# Redesigning an antibody Fv against a D-Ala-D-Ala carboxypeptidase A C-terminal domain

Target, the C-terminal domain-containing protein from a Clostridiales bacterium: MKTGYTDKAGICLVSTMPVKGNGIDYRLIGIILGAQTHEDRINKTIELLEYGKNNFIKLKLTDVSEAVDKVYISNSKSGKVNVYPASEFNKIIKTQDFVTTKITYNETVKAPLSKGEKIGTISILVNGEEIGQVDATVNENIEKANILVRIVRAFINLF

Starting antibody Fv, VH and VL: VH: EVQLQQSGPELVKPGASVKISCKTSGYTFTRYAIYWVKQSLGKSLEWIGGNRIKYGLTTYKQFFKGKATLTVDKSSSTAYMELRSLTSEDSAVYYCARVDYRTPKGIDFWGQGTSVTVSS VL: DIVMTQSQKFMSTSVGDRVSVTCKSSQNVRNLLAWYQQKPGQSPKALIYSASTRASGVPDHFTGSGSGTDFTLTISNVQSADLAEYFCQQAINAQATFGGGTKLEIK

Modelled complex:
């Protein structure tokens, strides 16, 4: 905690508070300029940090270890393949903010695919407004199916 | 089939607590949020709060902080609401409701409601 | 907080009529508005989402319109089964806020 005083600025304080997030820890930083008294500085600091703690949270909005979709790749050995975020996306949001995601796949998603290869884009929206994107990927190599398997699947999919 | 099955009616004395359950089935529990909504006789719907289960985030409308406690049990796909220090103003029908936080469609499925009557 | 207002608390109509239920929000909610139907003695049911998209199984004589702050639920060719209370709800953030409701009575 650092403090400073001048006649122009009044009583000033920079303070910090650690916060346990859900899966992510973070810190709040409060800055008070021009408080009237030292007691007022302390009271305003507590009020500011409590407001931050109660109204904001840092969330891990994408997690590379969690599948976000399953997509069918007809020419692949496995057929259905789990889809993962390529990277972690963390954001401080208001506790009342609504977070949604939208996945858009590349026009062509076919085997073979390498682990980590981009197959689409995950858009992250807060209250309906896009705030960022991460790549959509696979977490293992996806091999081609042989011709017989592909023919059988094509027949099954017709029915 | 998506189902939100709530626990049965409660008749309780003032000052007591009740815990309402919302057993879900027919979908992946962690993919959706669960909201709780109060409806007093002849009145509108009031949002109490919700669990955004994937994030482990519980939020409350300010008025219901200290009155309601919202929890989830992932292993049983069940959400719970505990109401404490009950008064006659807590007499209402309480709904659990499912919200898709990947597609903002509002509430797509409602529980059948749990009547809570607080009487001396 | 976003306040949702339904200025019409009660509406009375006849079978075959066209009625419009209005909803206003205190803030821009884009098209992220839902409508619910609650028949007497039942839980609410999803009717419209995203301002104008009917939920599964909802008859096409229900239509939703509007964006931003002004929204309308229109019931064309009203039927006796439409006797219900109708609520709007903003879906733009996680603090779901409902309108006060509009009770539709059929003469």
């Amino acid at each position: 905690m650092k403090t400073g005083y001048t006649d122009k600025a009044g009583i000033c304080l920079v303070s910090t508070m650690p916060v346990k997030g859900n899966g992510i820890d973070y810190r709040l930083i409060g800055i008070i300029l021009g408080a009237q008294t030292h007691e007022d500085r302390i009271n305003k600091t507590i009020e500011l940090l409590e407001y931050g703690k109660n109204n904001f949270i840092k969330l891990k909005l994408t997690d590379v270890s969690e599948a976000v979709d399953k997509v069918y790749i007809s020419n692949s050995k496995s057929g259905k393949v789990n889809v993962y975020p390529a990277s972690e996306f963390n954001k401080i949001i208001k506790t009342q903010d609504f977070v949604t995601t939208k996945i858009t796949y590349n026009e062509t998603v076919k085997a073979p695919l390498s682990k980590g290869e981009k197959i689409g884009t995950i858009s992250i929206l807060v209250n309906g407004e896009e705030i960022g994107q991460v790549d959509a990927t696979v977490n293992e190599n996806i091999e081609k199916a042989n011709i017989l398997v592909r023919i059988v699947r094509a027949f099954i999919n017709l029915f | 089939e998506v189902q939100l099955q709530q626990s049965g009616p409660e008749l309780v004395k003032p000052g007591a607590s009740v815990k309402i359950s919302c057993k879900t089935s027919g979908y992946t529990f962690t993919r959706y949020a669960i909201y709780w909504v109060k409806q007093s006789l002849g009145k509108s719907l009031e949002w109490i709060g919700g669990n955004r289960i994937k994030y482990g985030l519980t939020t409350y409308k300010q008025f219901f902080k200290g009155k309601a406690t919202l929890t989830v049990d992932k292993s049983s796909s069940t959400a719970y609401m505990e109401l404490r220090s009950l008064t006659s103003e807590d007499s209402a029908v309480y709904y659990c409701a499912r919200v898709d936080y990947r597609t903002p469609k509002g509430i797509d499925f409602w529980g059948q409601g749990t009547s809570v009557t607080v009487s001396s | 907080d976003i306040v949702m207002t339904q200025s019409q608390k009660f509406m009375s109509t006849s079978v075959g009529d066209r009625v419009s239920v209005t909803c206003k929000s205190s803030q821009n909610v884009r098209n992220l508005l839902a409508w619910y139907q609650q028949k007497p003695g039942q839980s609410p049911k999803a009717l419209i989402y995203s301002a104008s998209t009917r939920a599964s199984g909802v008859p096409d004589h229900f239509t939703g319109s509007g964006s931003g702050t002004d929204f309308t639920l229109t019931i064309s060719n009203v039927q006796s089964a439409d006797l219900a209370e109708y609520f709007c709800q903003q879906a733009i953030n996680a603090q779901a806020t409902f309108g006060g409701g509009t009770k539709l009575e059929i003469k």

Residues are numbered sequentially along each chain as shown, not by an antibody numbering scheme. The structures are computed models, and each effect is a structure prediction model's judgement of the interface, with no experiment behind it.

The site on the target is a patch of strands and loops. Its strands offer greasy side chains, among them Ile57, Leu59, Leu61 and Val99, along with backbone groups that can hydrogen bond. Phe98 presents an aromatic ring from a loop, and Asn22, Glu66, Asn127 and Glu129 add polar or acidic character around it.

In the starting model, VH does most of the work. Arg52 hydrogen bonds to the backbone of the target's Thr95 and Asp97, Tyr55 lies against Leu59 and Leu61, and Val99 and Pro104 rest on Phe98. Arg102 reaches the backbone of Val68. From VL, Arg30 forms a salt bridge with Glu129, Ile92 sits against Asn127, and Ala94 pairs with Gln96 backbone to backbone while touching Phe98.

## VH Y35P

The Y35P mutant is predicted to bind worse than the starting design, which remains the best design so far. Tyr35, in CDR-H1, only grazes the target's Phe98. The model does not place Pro35 reliably, so its contacts cannot be read. Losing an aromatic ring near Phe98 may contribute, since proline offers a much smaller surface.

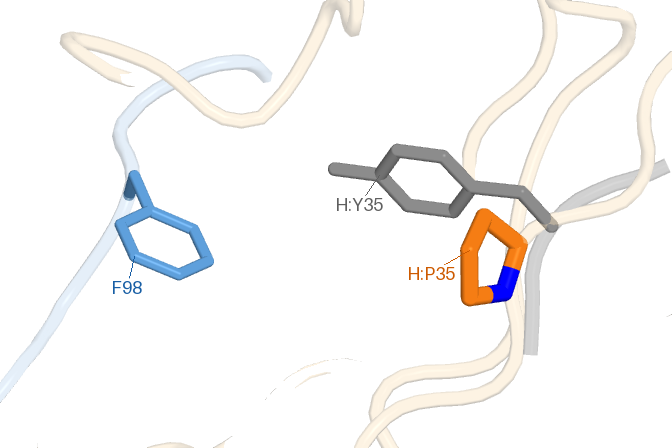
Close-up of VH Y35P beside the target's Phe98, with the old side chain in gray, the new one in orange and the target in blue. Each close-up shows one of several predicted models, with close polar atoms joined by dashes; a bond that most other predictions lack is treated as absent in the text.

## VH Y55K with VL L32M and I92L

This triple mutant is much less likely to bind, by the model, and none of its mutations is kept. In VH, Tyr55 of CDR-H2 hydrogen bonds through its backbone to the target's Asn22 and lies against Leu59 and Leu61. In VL, Leu32 of CDR-L1 lightly touches Asn127 and Gly128, and Ile92 of CDR-L3 rests on Asn127. None of the three replacements is placed with confidence. A charged lysine facing Leu59 and Leu61 is a plausible source of trouble, but the three changes arrive together and the blame cannot be divided.

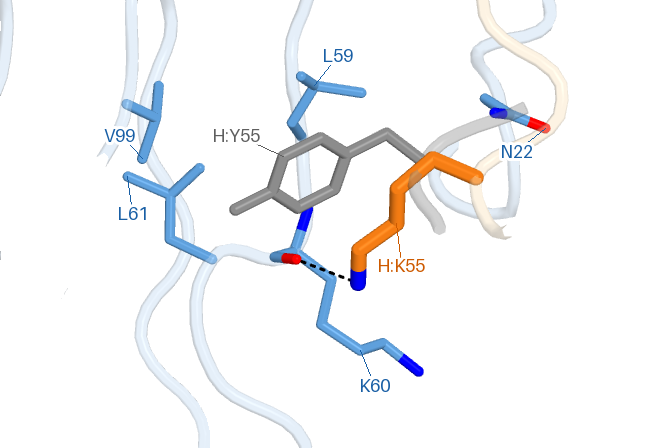
Close-up of VH Y55K with the target's Asn22, Leu59, Lys60, Leu61 and Val99.

## VH Y35G

With Y35G, the modelled interface deteriorates relative to the best design so far, still the starting one. The position is again Tyr35, with its light touch on the target's Phe98. Glycine has no side chain to offer that ring, and the model is unsure of the local arrangement. The loss of aromatic surface is again a reasonable inference, though a contact this slight explains only part of the result.

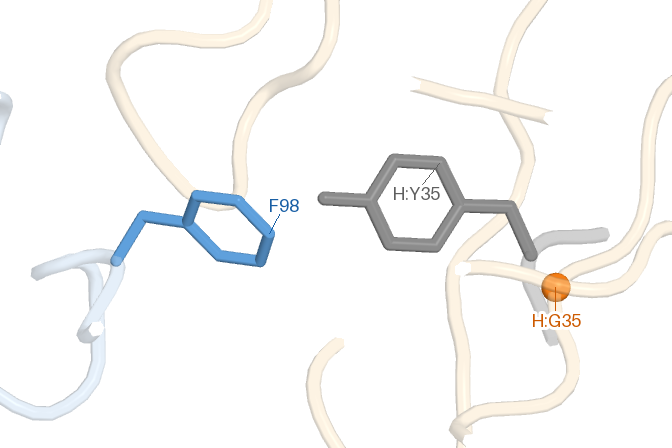
Close-up of VH Y35G beside the target's Phe98.

## VH R52Q

The R52Q mutant is predicted to bind better than the starting design, and Gln52 is carried forward. Arg52, in CDR-H2, hydrogen bonds to the backbone of the target's Thr95 and Asp97. Gln52 instead bonds to the backbone of Asp97 and Val99 and also lies against Phe98. Nearby, VH Thr59 exchanges its packing against Thr95 for a hydrogen bond to that residue's backbone, Leu57 settles on Leu59, and Ala33 takes up contact with Phe98 as Pro104 gives it up. An uncharged amide probably suits this spot because it can bond to backbone groups without holding a full charge against an aromatic ring.

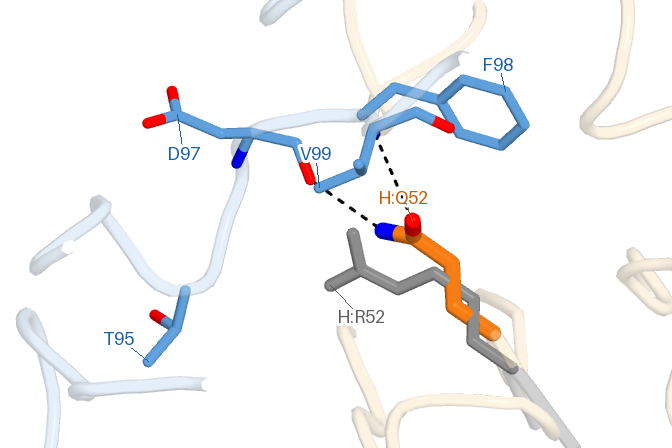
Close-up of VH R52Q with the target's Thr95, Asp97, Phe98 and Val99.

## VH Y55L

The predicted effect of Y55L is negative against the best design so far, which now carries Gln52. Tyr55 touches the target's Leu59, Leu61 and Val99 and bonds through its backbone to Asn22. Leu55 keeps all of these contacts, and the one listed loss is Ala33 leaving Phe98. The contacts therefore account for little of the drop. What leucine lacks is tyrosine's aromatic ring and polar hydroxyl, and either may matter here.

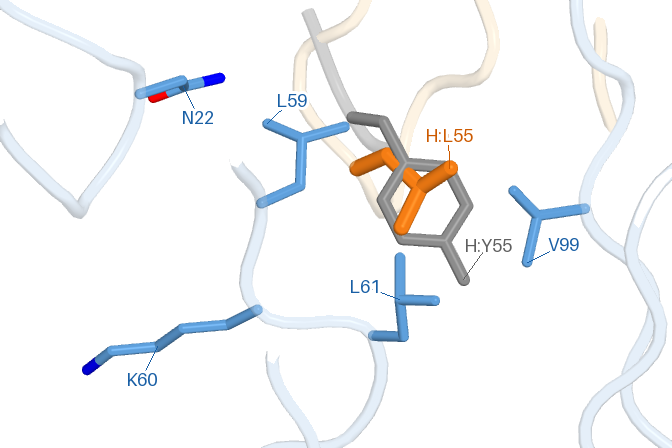
Close-up of VH Y55L with the target's Asn22, Leu59, Lys60, Leu61 and Val99.

## VH K54S

K54S gives a mutant predicted to bind more weakly, so Lys54 stays. This CDR-H2 residue makes only glancing contact with the target's Asn22, and Ser54 makes no lasting contact at all. Across the interface, VL Ala94 also loses its packing against Gln96. Serine is shorter and probably cannot reach the target from here, although the contact given up is small for the size of the effect.

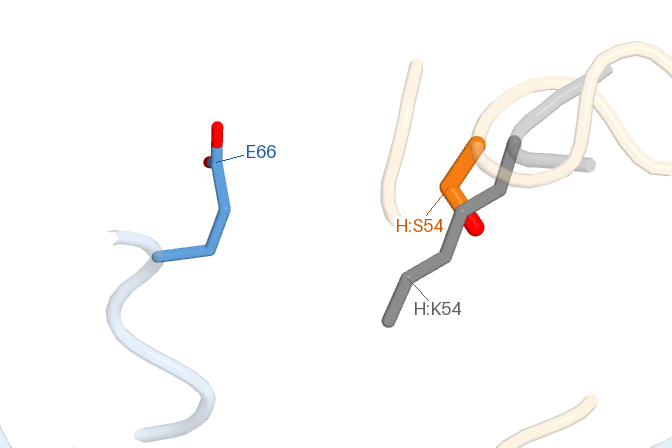
Close-up of VH K54S near the target's Glu66.

## VH Q52Y

By the model, the Q52Y mutant is far less likely to bind than the best design so far, and Gln52 is retained. Gln52 hydrogen bonds to the backbone of the target's Asp97 and Val99 and rests on Phe98. Tyr52 cannot be placed with confidence, so no replacement contacts can be claimed. A bulky ring in place of a compact amide is the likely problem: aromatic character alone does not seem to be enough beside Phe98.

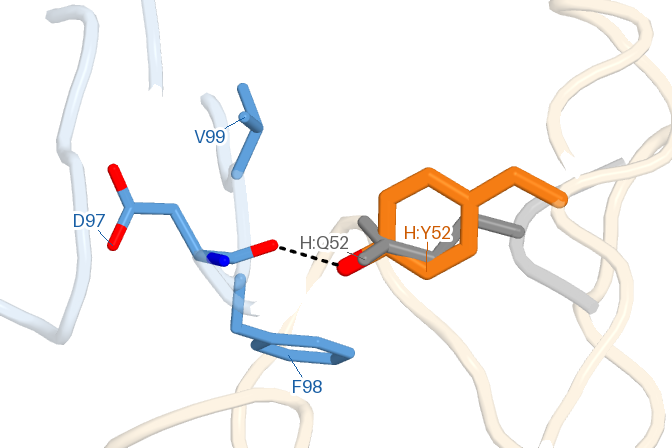
Close-up of VH Q52Y with the target's Asp97, Phe98 and Val99.

## VL I92E

I92E leaves predicted binding essentially unchanged, and Ile92 stays in the best design so far. Ile92, in CDR-L3, sits against the target's Asn127, while Glu92 has no lasting contact. The rest of the modelled interface shifts. In VH, Tyr35 now rests on Phe98, Lys54 forms a salt bridge with Glu66, and Arg102 gains a backbone hydrogen bond to Thr101. Against that, Leu57 leaves Ile57, Thr59 loses its bond to the Thr95 backbone, and Val99 leaves Phe98. These gains and losses may roughly cancel.

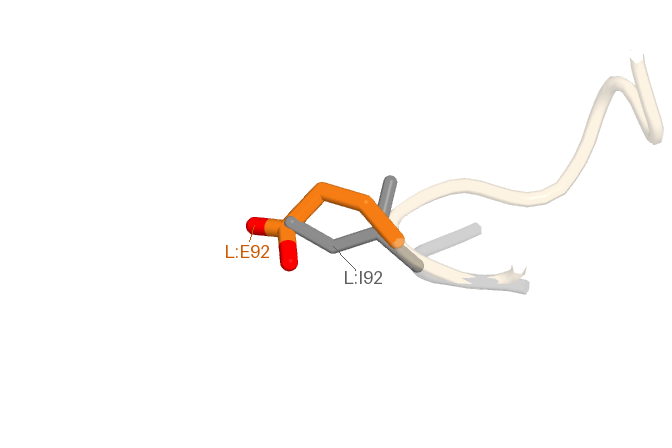
Close-up of VL I92E, with the old binder laid onto the new pose and no target residue close enough to be drawn.

## VL I92L

The I92L mutant is also predicted to bind about as well as the best design so far, and it is not carried forward. Leu92 rests on the target's Asn127 just as Ile92 does. The two side chains are similar in size and equally greasy, which fits the flat result.

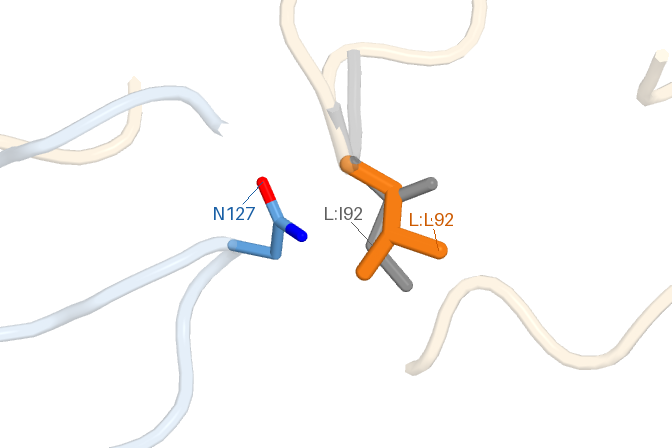
Close-up of VL I92L beside the target's Asn127.

## VH K54Y and Y101L with VL I92V

Together, these three mutations are predicted to bind more tightly than the best design so far, and all three are carried forward alongside Gln52. In VH, Lys54 grazes the target's Asn22, whereas Tyr54 lies against Glu66. Tyr101, in CDR-H3, touches Phe98 and pairs backbone to backbone with Thr101, and Leu101 preserves both contacts. In VL, Val92 keeps the contact with Asn127.

Tyr55, itself unchanged, now packs against Thr101 and hydrogen bonds to both its side chain and its backbone, while giving up Leu59. Ala33 loses Phe98, and VL Ala94 loses Gln96. The new contacts at Tyr54 and Tyr55 are the most visible gains, but the model does not show which mutation is responsible.

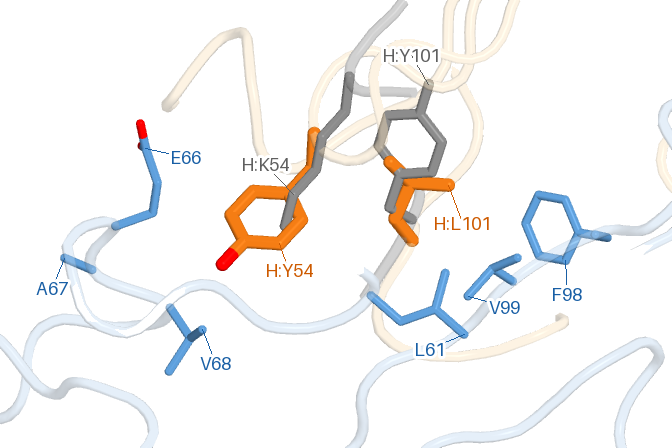
Close-up of VH Y101L and K54Y with the target's Leu61, Glu66, Ala67, Val68, Phe98 and Val99.

## VH G56K

With G56K, the modelled interface improves again, and Lys56 joins the best design so far. Gly56, in CDR-H2, offers only a backbone hydrogen bond to the target's Asn22. Lys56 keeps that bond, adds side-chain packing against Asn22 and forms a salt bridge with Glu66. VH Arg102 also regains a hydrogen bond to the backbone of Val68. The simplest reading is charge pairing: a positive side chain now meets an acidic residue where there was no side chain before.

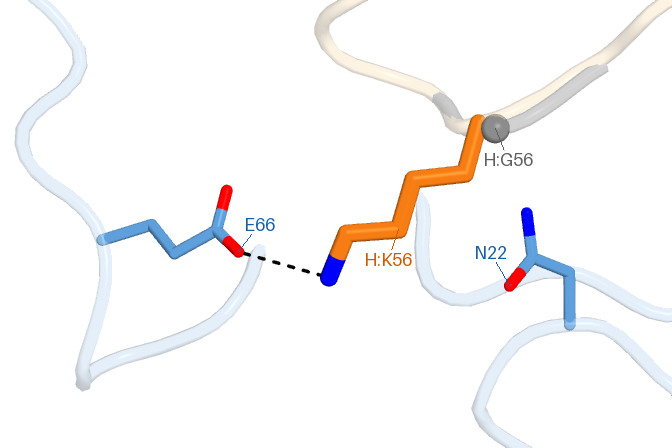
Close-up of VH G56K with the target's Asn22 and Glu66.

## VL A94L

A94L is predicted to bind far worse than the best design so far, so Ala94 stays. Ala94, in CDR-L3, pairs backbone to backbone with the target's Gln96 and touches Phe98. Leu94 keeps both contacts and adds Gln96 and Asp97 to its packing. Elsewhere in VH, Arg31 gains a salt bridge with Asp69 and Tyr55 returns to Leu59. However, Gln52 loses Phe98 and the Val99 backbone, and Tyr55 loses its bond to the Thr101 backbone. The larger side chain may crowd this spot and disturb its VH neighbors, at a cost greater than its own added contact.

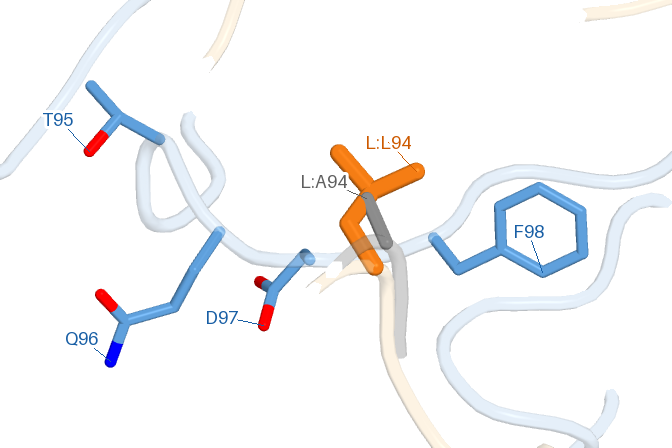
Close-up of VL A94L with the target's Thr95, Gln96, Asp97 and Phe98.

## VH L57S

The L57S mutant is less likely to bind, by the model, and Leu57 is kept. Leu57, in CDR-H2, rests on the target's Ile57 and Leu59, while Ser57 makes only slight contact with Asn22 and Leu59. Nearby, Thr59 loses its packing against Gln96, and Tyr60 loses a backbone hydrogen bond to the same residue. A small polar side chain is a poor substitute for a greasy one facing isoleucine and leucine, which probably explains much of the decline.

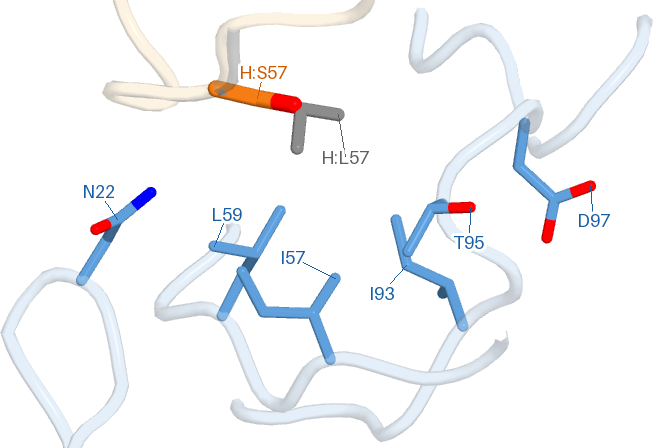
Close-up of VH L57S with the target's Asn22, Ile57, Leu59, Ile93, Thr95 and Asp97.

## VH R102H

R102H has a negative predicted effect against the best design so far, and Arg102 remains. This CDR-H3 residue hydrogen bonds to the backbone of the target's Val68 and to Thr101. His102 keeps both bonds, and VH Arg31 even gains a salt bridge with Asp69. The contacts therefore do not explain the result. Histidine is shorter and less reliably charged than arginine, which may make it a weaker partner here.

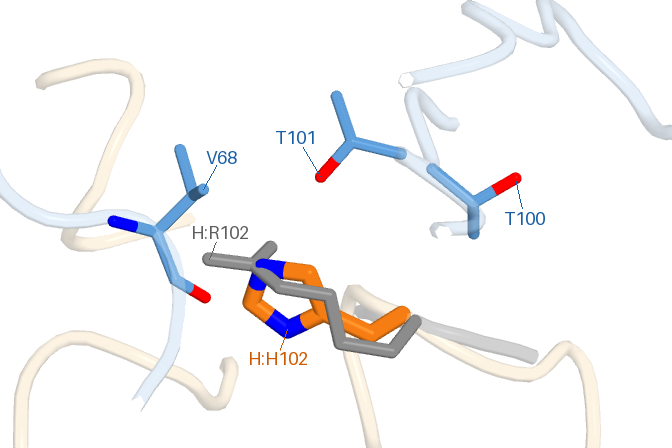
Close-up of VH R102H with the target's Val68, Thr100 and Thr101.

## VH V99S

V99S is predicted to make no real difference, and Val99 stays in the best design so far. Both Val99 and Ser99, in CDR-H3, rest on the target's Phe98. Since that contact survives the change, the position seems to tolerate a small side chain whether it is greasy or polar.

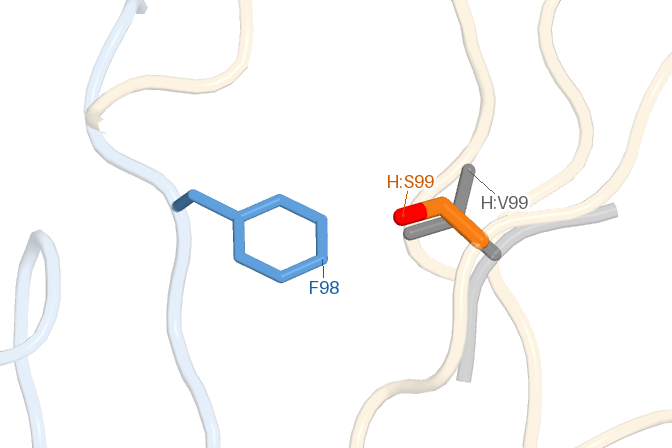
Close-up of VH V99S beside the target's Phe98.

## VH Y35F, Y54H and R102K

This VH triple mutant is predicted to bind much more weakly than the best design so far, and none of its changes is kept. Phe35 rests more firmly on the target's Phe98 than Tyr35 does. Tyr54 packs against Glu66 and Val68 and hydrogen bonds to the Glu66 backbone, whereas His54 merely skims Glu66. Lys102 trades Arg102's bonds to the Val68 backbone and Thr101 for a salt bridge with Asp69.

Tyr55 also loses every listed contact with Thr101, although it regains Leu59 and a backbone bond to Asn22, and Ala33 returns to Phe98. The lost hydrogen bonds around Glu66, Val68 and Thr101 plausibly outweigh the gains, but the separate contributions cannot be told apart.

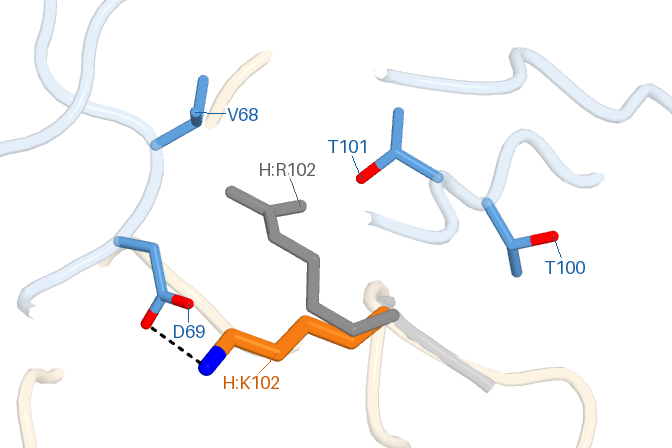
Close-up of VH R102K with the target's Val68, Asp69, Thr100 and Thr101.

## VH V99L and R102E with VL A94M

The modelled interface deteriorates badly with this combination, and the best design so far stands. Leu99 still rests on the target's Phe98, and VL Met94 keeps both the backbone pairing with Gln96 and the contact with Phe98. Glu102, by contrast, makes only faint contact with Thr100 and Thr101 in place of Arg102's hydrogen bonds.

VH Arg31 picks up a bond to the Val68 backbone and Tyr55 one to the Leu61 backbone, but Tyr55 again loses Thr101. Reversing the charge at position 102, in a region that includes the acidic Asp69, is a likely contributor, though the mutations were not separated.

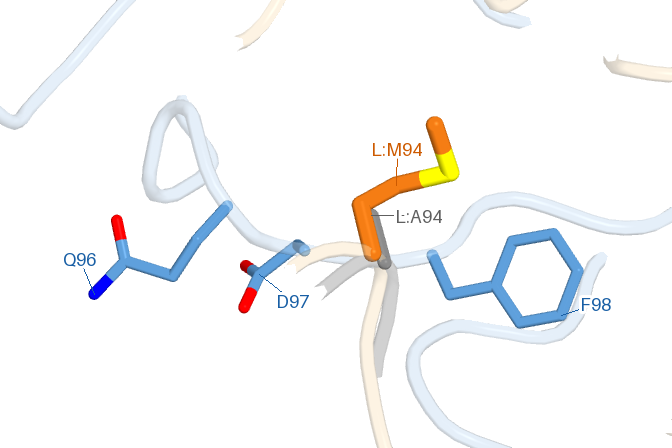
Close-up of VL A94M with the target's Gln96, Asp97 and Phe98.

## The final design

The overall best is the design reached with G56K. It carries R52Q, K54Y, G56K and Y101L in VH and I92V in VL, and it is predicted to bind far better than the starting design. The model has moderate confidence in its interface.

Final antibody Fv, VH and VL: VH: EVQLQQSGPELVKPGASVKISCKTSGYTFTRYAIYWVKQSLGKSLEWIGGNQIYYKLTTYKQFFKGKATLTVDKSSSTAYMELRSLTSEDSAVYYCARVDLRTPKGIDFWGQGTSVTVSS VL: DIVMTQSQKFMSTSVGDRVSVTCKSSQNVRNLLAWYQQKPGQSPKALIYSASTRASGVPDHFTGSGSGTDFTLTISNVQSADLAEYFCQQAVNAQATFGGGTKLEIK

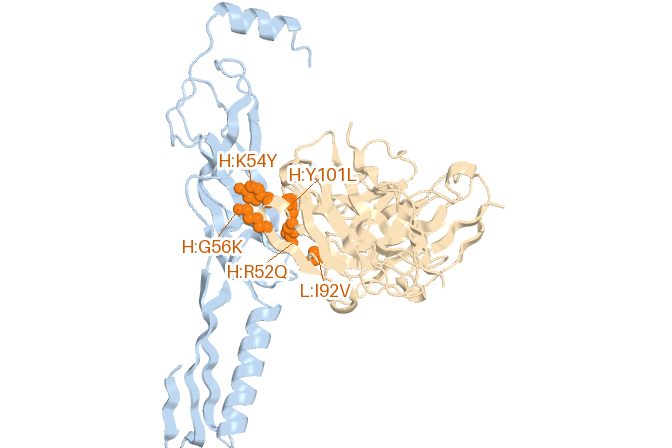
The whole final complex, with the target in pale blue, the binder in pale orange and the side chains that differ from the start as orange spheres.

## What this target wants from a binder

The predictions favor a binder whose CDR-H2 carries much of the interface. At VH 52 they favor a compact, uncharged amide that reaches the backbone of the target's Asp97 and Val99 beside Phe98; arginine does less well there and tyrosine much worse. At VH 56, lysine suits the acidic Glu66. At VH 57, a greasy side chain suits Ile57 and Leu59, and serine does not.

Tyrosine is favored at VH 55, where leucine alone is worse even though it keeps the direct contacts. Tyrosine also looks useful at VH 54, but it arrived there with other changes, so its own value is unproven; serine in place of the original lysine is unfavorable. At VH 35, keeping the tyrosine is safer than proline or glycine.

In CDR-H3, arginine at VH 102 is the best choice tried. Histidine is worse alone, and lysine and glutamate appear only in combinations that fail badly in the model. VH 99 accepts valine or serine against Phe98, and leucine at VH 101 preserves its contacts, though its separate effect is unknown.

On VL, position 94 favors a small alanine. Leucine there is strongly unfavorable, and methionine appears only in a poor combination. Position 92 is forgiving, with isoleucine, leucine and even glutamate predicted to be about equal. VL Arg30, which pairs with the target's Glu129, was never varied, so its importance remains an inference from the model.

The main things to avoid are bulk at VH 52 and VL 94, and the loss of greasy surface at VH 57. Added contacts are also an uncertain guide: VL A94L touches more of the target, yet is predicted to bind far worse.